# Designing a minibinder against a PemK/MazF family toxin

A lysine on a loop of the target, with both its positive charge and its backbone available to a partner, marks this binding site. The target is a type II toxin-antitoxin system PemK/MazF family toxin from unclassified Candidatus Riflebacteria, possibly one domain of it. All structures here are modeled, so every binding effect is a prediction rather than a measurement.

Target: MTRIKRGSVVLVEVVFSSGFGAKLRPALVISTSEYNKNRGEVIVSGITSNTKQLHDGDTVISEWEKAGLKVPSLATAILQTVKKDRIQKCLGQIDELDFARIEKNISAVIGFSIADKK

Starting minibinder: QDLTLEELLERTREFARTGRPRDYARLDRQYQRALRRLRSPRLRRLLREFWDAFERAMVYDVPEADAAFERRYERALEQARREQ

Here is the predicted structure of the unmutated complex.
Amino acid sequence: MTRIKRGSVVLVEVVFSSGFGAKLRPALVISTSEYNKNRGEVIVSGITSNTKQLHDGDTVISEWEKAGLKVPSLATAILQTVKKDRIQKCLGQIDELDFARIEKNISAVIGFSIADKK
Amino acid sequence: QDLTLEELLERTREFARTGRPRDYARLDRQYQRALRRLRSPRLRRLLREFWDAFERAMVYDVPEADAAFERRYERALEQARREQ
Repeated sequence: MTRIKRGSVVLVEVVFSSGFGAKLRPALVISTSEYNKNRGEVIVSGITSNTKQLHDGDTVISEWEKAGLKVPSLATAILQTVKKDRIQKCLGQIDELDFARIEKNISAVIGFSIADKK
Repeated sequence: QDLTLEELLERTREFARTGRPRDYARLDRQYQRALRRLRSPRLRRLLREFWDAFERAMVYDVPEADAAFERRYERALEQARREQ
């Protein structure tokens, strides 16, 4: 599998809740290298092309094209732990400034105000 | 295993209609191999445009993407046959 690290933008297999059909969706890897190395899973933030509706924790991705996305997109605070074998492709890497904003917005939603001291 | 360009175009179109996401990585590898092998700048450009339209239709749910994908399939296939 392609090397996956914190900040990687990936395509992940998502099975519909009906159990009928499946789809590829973009996501952002937010778990650390240590977590990723030591487990069979990674933690991702979902990415959506629905840029007209902003929810708490959403971040507009300014450099979406350079990150390998095909349309204007948001990073969400909808987090999932996914098995590595559900990752089908690495599209690219998120821009550093976008990632800093994404981290800030996710941290606020999950209540990690002290996480900024990293 | 290498697919011919025509086989790749057809397999990708079939994937778009009935494919399972787990087959995507294999198709993507075949696409990358085909792109590396093509010497024709026109075929390389048409194949990249076809793949872009495919991903827009399958991953991002872009409006009218299905029709654009079908048009790109037809253009790429026609050019591939001309250059055989």

That lysine, target Lys70, faces helix 3 of the 84-residue binder, while helix 2 lies against the target's strands. Each mutant is made from, and compared with, the best design so far: the incumbent.

## D61Q

Q: What happens when binder loop residue Asp61 becomes an amide?

A: Predicted binding is reduced. Asp61 forms salt bridges with target Lys23 and Arg25, whereas glutamine only touches and hydrogen-bonds to Arg25, probably too little compensation.

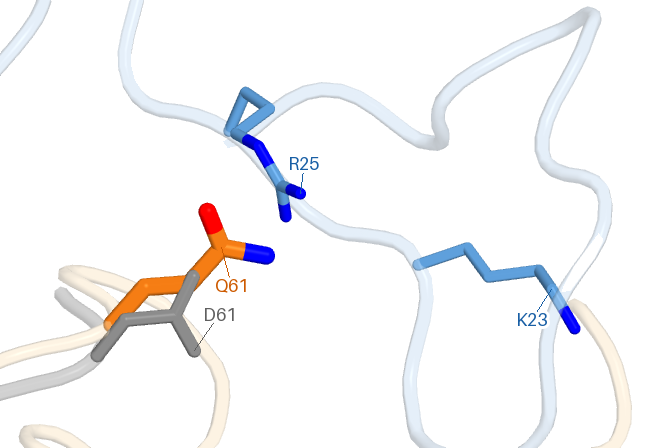
D61Q beside target Lys23 and Arg25, with the old side chain gray, the new one orange and target residues blue. Throughout, dashed lines are the polar contacts of just the one model drawn; a bond that most other predictions lack is treated as absent in the text.

## Y24L + D61E

Q: How does leucine in helix 2 fare alongside a longer loop acid?

A: The mutant scores far below the incumbent and cannot be placed reliably. Binder Tyr24 normally rests against target Leu11, Leu24, Gln88 and Lys89. Leucine may cover that patch poorly, but the replacements are not separated here.

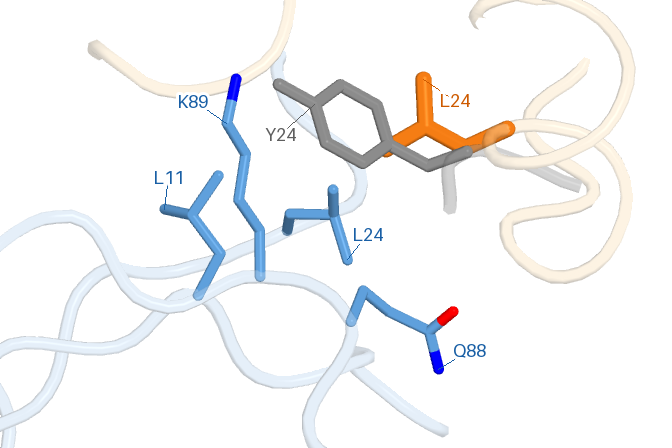
Y24L with target Leu11, Leu24, Gln88 and Lys89.

## Y24D + D61Q

Q: What about aspartate at binder position 24 with glutamine at 61?

A: Predicted binding is greatly reduced, and the binder's position becomes uncertain. D61Q alone costs less, which points to the missing tyrosine.

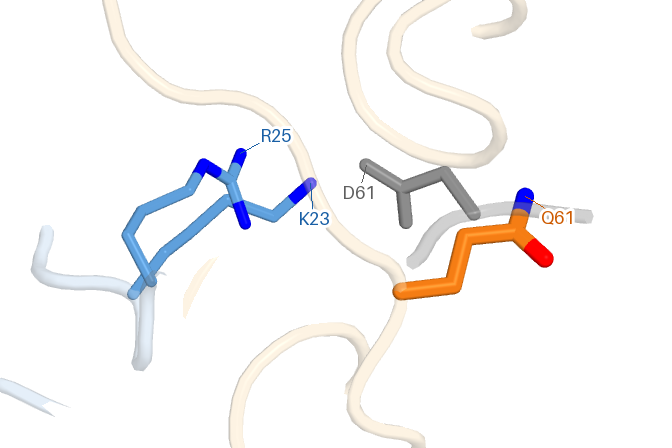
D61Q with target Lys23 and Arg25.

## Y24D

Q: What does this replacement do alone?

A: It is predicted to be severely damaging, again leaving no dependable model. A short, charged side chain presumably cannot replace a ring against the target's leucines, even with target Lys89 nearby.

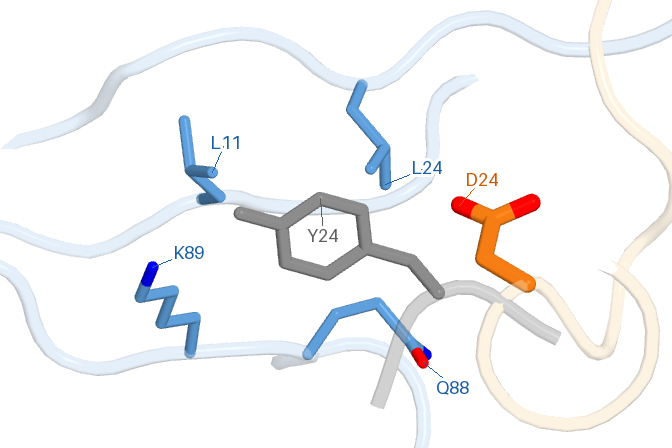
Y24D with target Leu11, Leu24, Gln88 and Lys89.

## L8V + V59L

Q: What follows from swapping aliphatic residues in helices 1 and 3?

A: Predicted binding is essentially unchanged, and the incumbent stays. Binder position 8 makes no lasting target contact. At 59, leucine keeps target Leu11 and gains Leu24, but loses Pro26 and a backbone hydrogen bond to Arg25, apparently an even trade.

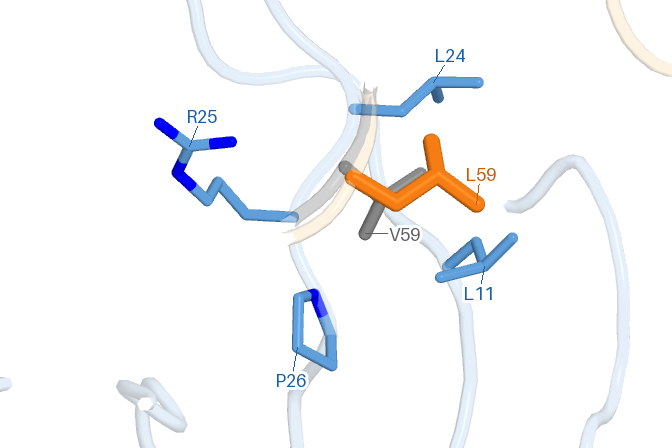
V59L with target Leu11, Leu24, Arg25 and Pro26.

## E55D + Y60D

Q: How do two aspartates in helix 3 compare?

A: They are predicted to weaken binding sharply, and no trustworthy complex emerges. Binder Glu55 ordinarily pairs with target Lys70 and Lys89. Binder Tyr60 lies along target Leu69, Lys70 and Val71, with hydrogen bonds involving Ser49 and Lys70. Shortened reach, the lost ring or both could be responsible.

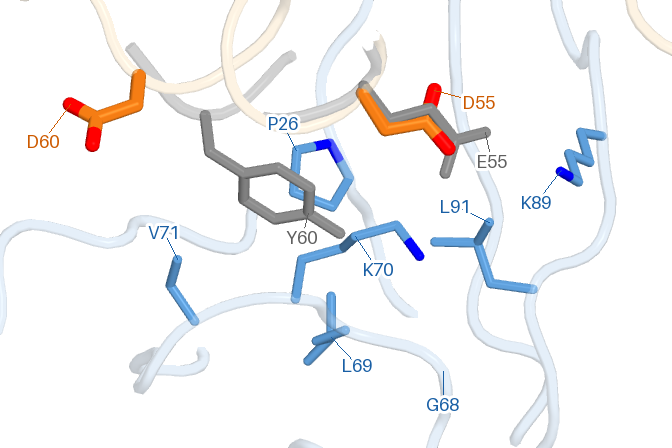
Y60D + E55D laid onto the earlier design's pose, with target Pro26, Gly68 to Val71, Lys89 and Leu91.

## R56K + D61H

Q: What do lysine in helix 3 and histidine in the loop bring?

A: Predicted binding is improved, making this the incumbent. Binder Lys56 touches target Val71, giving up arginine's hydrogen bond to the Lys70 backbone. Binder His61 trades its predecessor's salt bridges for packing against target Lys23 and a hydrogen bond to Arg25. Binder Tyr60 also gains target Pro26, while binder Glu55 loses target Lys89. Closer packing may outweigh the lost charge pairs, though this mutant cannot apportion credit.

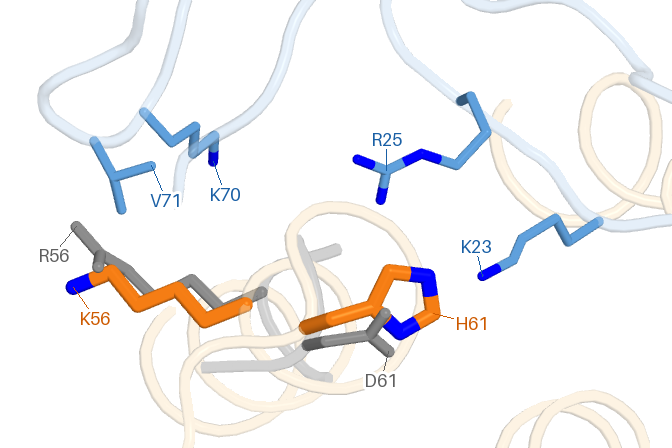
D61H + R56K with target Lys23, Arg25, Lys70 and Val71.

## D66E

Q: What is the effect of lengthening an acid in helix 4?

A: It is predicted to be advantageous and is carried forward. Neither acid steadily touches the target, so the effect seems indirect, perhaps through glutamate's greater helix preference. Binder Ala25 gains a backbone hydrogen bond to target Gln88, and binder His61 bonds to the target's Leu24 backbone, while binder Val59 loses its bond to target Arg25.

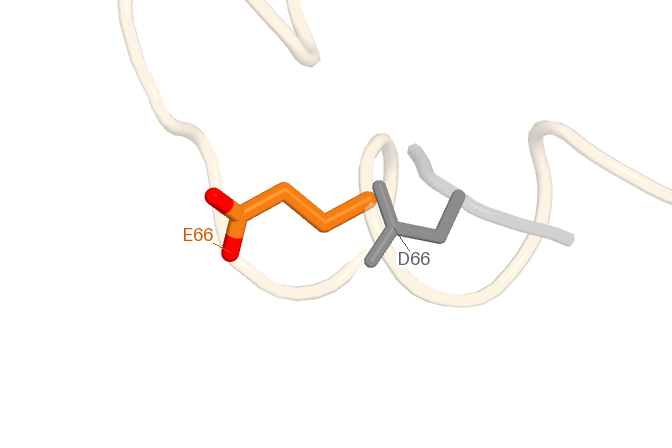
D66E, with no target residue close enough to draw.

## Y24T

Q: How does threonine compare with binder Tyr24?

A: It scores far lower, with no reliable placement. Threonine keeps a hydroxyl but, like leucine and aspartate, lacks the broad ring that probably spans this target patch.

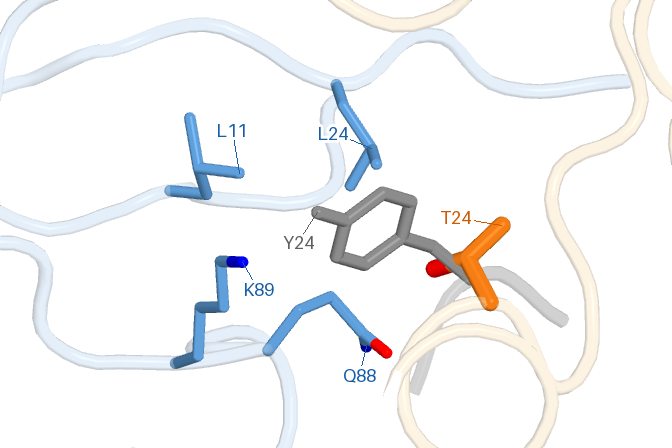
Y24T with target Leu11, Leu24, Gln88 and Lys89.

## Q32R

Q: What does an added positive charge in helix 2 do?

A: Predicted binding falls steeply. Binder Gln32 only grazes target Lys89, and arginine puts a like charge beside it, suggesting repulsion. Both hydrogen bonds gained with D66E disappear, although binder His61 regains one to target Arg25.

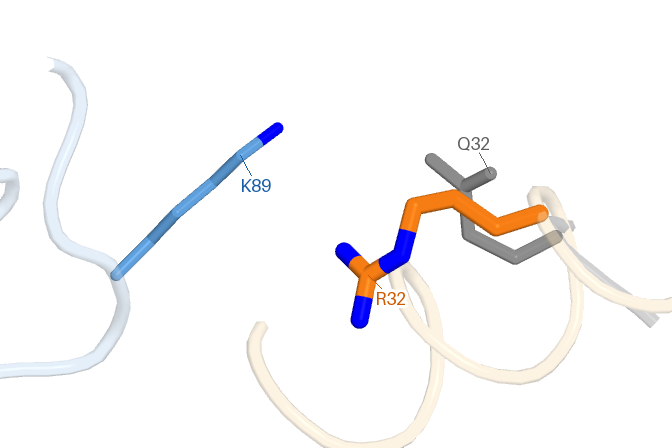
Q32R with target Lys89.

## R22H

Q: How does histidine fare at binder position 22, in helix 2?

A: It is predicted to weaken binding greatly. Binder Arg22 forms a salt bridge with target Glu13, despite lying near target Arg86. Shorter and mostly neutral, histidine loses that bridge and merely brushes target Gln88. Binder Ala25's hydrogen bond also goes.

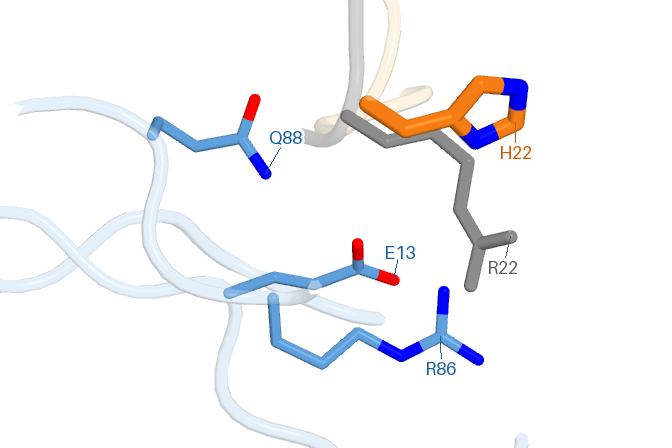
R22H with target Glu13, Arg86 and Gln88.

## R22H + D52K

Q: What if a charge reversal in helix 3 accompanies that histidine?

A: This mutant scores far below the incumbent. Binder His22 only skims target Glu13 and Gln88, and binder Lys52 loses aspartate's salt bridge to target Lys70. Since R22H alone is so costly, D52K's share is unclear.

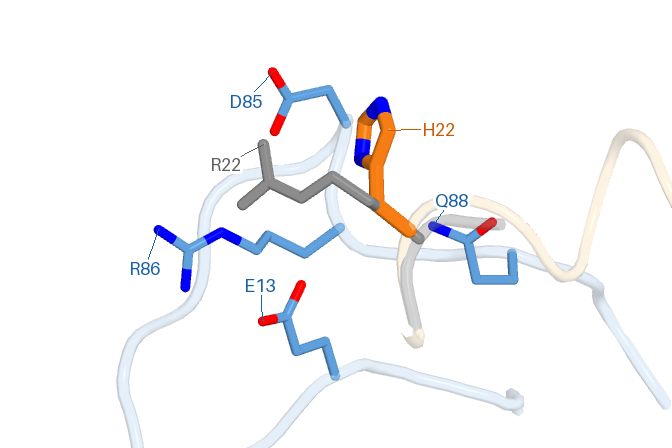
R22H with target Glu13, Asp85, Arg86 and Gln88.

## R22H + K56Y

Q: And if tyrosine in helix 3 accompanies it instead?

A: Predicted binding is much reduced. Binder Tyr56 touches target Lys70 and Val71, and binder His22 makes a backbone hydrogen bond to target Glu13. However, the binder shifts, and its Pro21 leaves target Ala22, Lys23 and Leu24. The new contacts apparently cannot offset the losses.

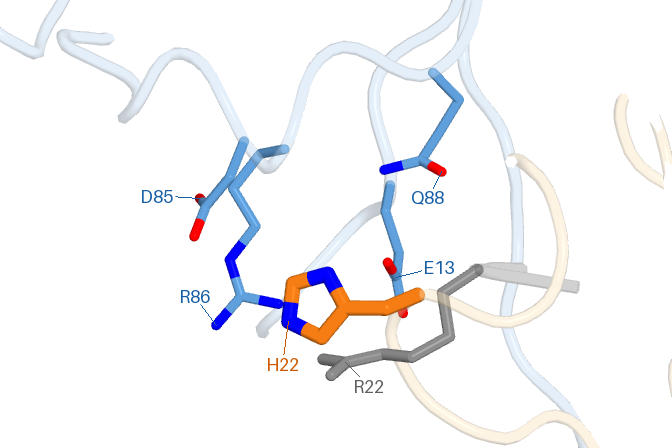
R22H with target Glu13, Asp85, Arg86 and Gln88.

## H61D

Q: What happens when binder position 61 returns to aspartate?

A: Predicted binding is reduced. Salt bridges to target Lys23 and Arg25 return, replacing histidine's packing against both and its bond to the Leu24 backbone. This supports a contribution from histidine itself.

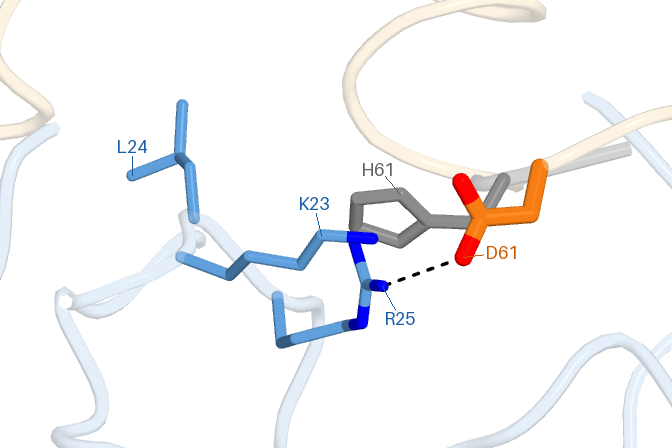
H61D with target Lys23, Leu24 and Arg25.

## H61E

Q: How does glutamate compare there?

A: It also scores below the incumbent, despite forming the same salt bridges. Given glutamine's earlier result, histidine's advantage probably lies in its ring's fit and hydrogen bonding, rather than neutrality alone.

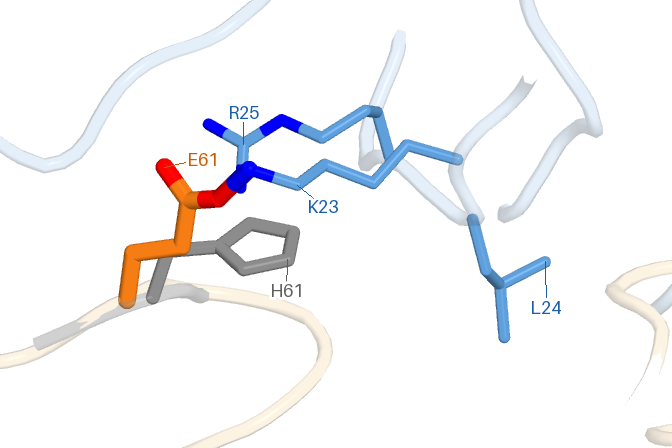
H61E with target Lys23, Leu24 and Arg25.

## R22E

Q: What does reversing binder Arg22's charge do?

A: The reversal is predicted to be highly damaging. Glutamate sits near the like-charged target Glu13, and binder Ala25 loses its bond to target Gln88. As with histidine, keeping the Glu13 bridge seems to matter more than relieving repulsion from target Arg86.

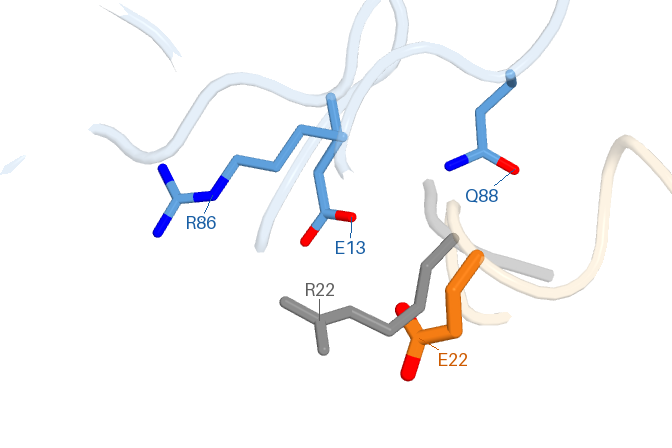
R22E with target Glu13, Arg86 and Gln88.

## Y60W

Q: How does a larger aromatic compare with binder Tyr60?

A: Tryptophan is predicted to weaken binding substantially. It keeps target Pro26, Leu69 and Lys70 and reaches Leu91, but loses Val71 and the hydrogen bonds to Ser49 and the Lys70 backbone. Binder Lys56 and His61 also lose contacts, suggesting that tyrosine's size and hydroxyl both suit this site.

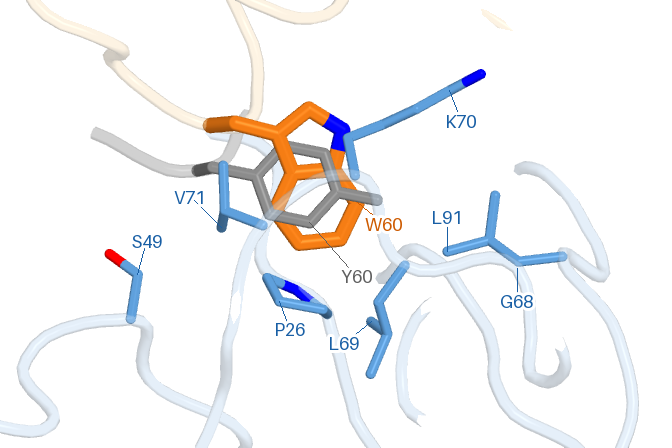
Y60W with target Pro26, Ser49, Gly68 to Val71, and Leu91.

## A25G

Q: What follows from removing a methyl group in helix 2?

A: The mutant scores far below the incumbent. Binder Ala25 nestles against target Gln88 and makes a backbone hydrogen bond to it, whereas glycine scarcely reaches it. Glycine may also loosen the helix.

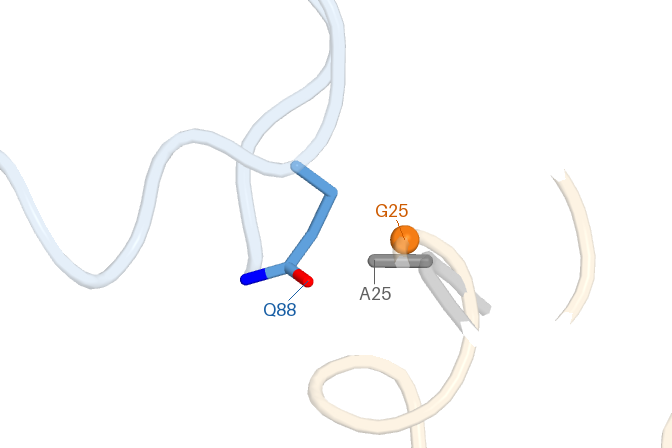
A25G with target Gln88.

## The resulting design

The best design carries R56K + D61H + D66E. It scores far above the start, and its interface is modeled with confidence.

Final sequence: QDLTLEELLERTREFARTGRPRDYARLDRQYQRALRRLRSPRLRRLLREFWDAFEKAMVYHVPEAEAAFERRYERALEQARREQ

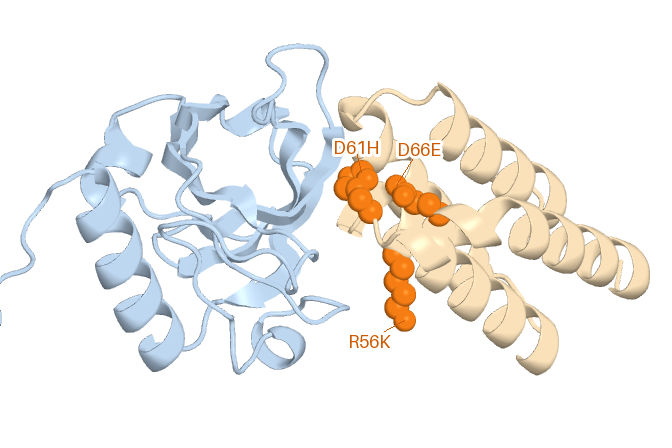
The final complex, with the target pale blue, the binder pale orange and side chains that differ from the start as orange spheres.

## What this target wants

In binder helix 2, the predictions favor Arg22 paired with target Glu13, Tyr24 across target Leu11, Leu24, Gln88 and Lys89, and Ala25 against target Gln88. Binder Pro21 and Asp28 add contacts but are untested.

In helix 3, they favor Tyr60 for both packing and hydrogen bonding along the target's Lys70 loop. Binder Asp52 and Glu55 pair with that lysine, though neither is varied alone, and position 59 appears to accept valine or leucine. The binder loop does best with His61, and helix 4 with Glu66, away from the interface.

The predictions argue against smaller side chains at binder position 24, histidine or glutamate at 22, glycine at 25, arginine at 32 and tryptophan at 60. Even opposite target Lys23 and Arg25, they favor a well-fitted histidine over an acid.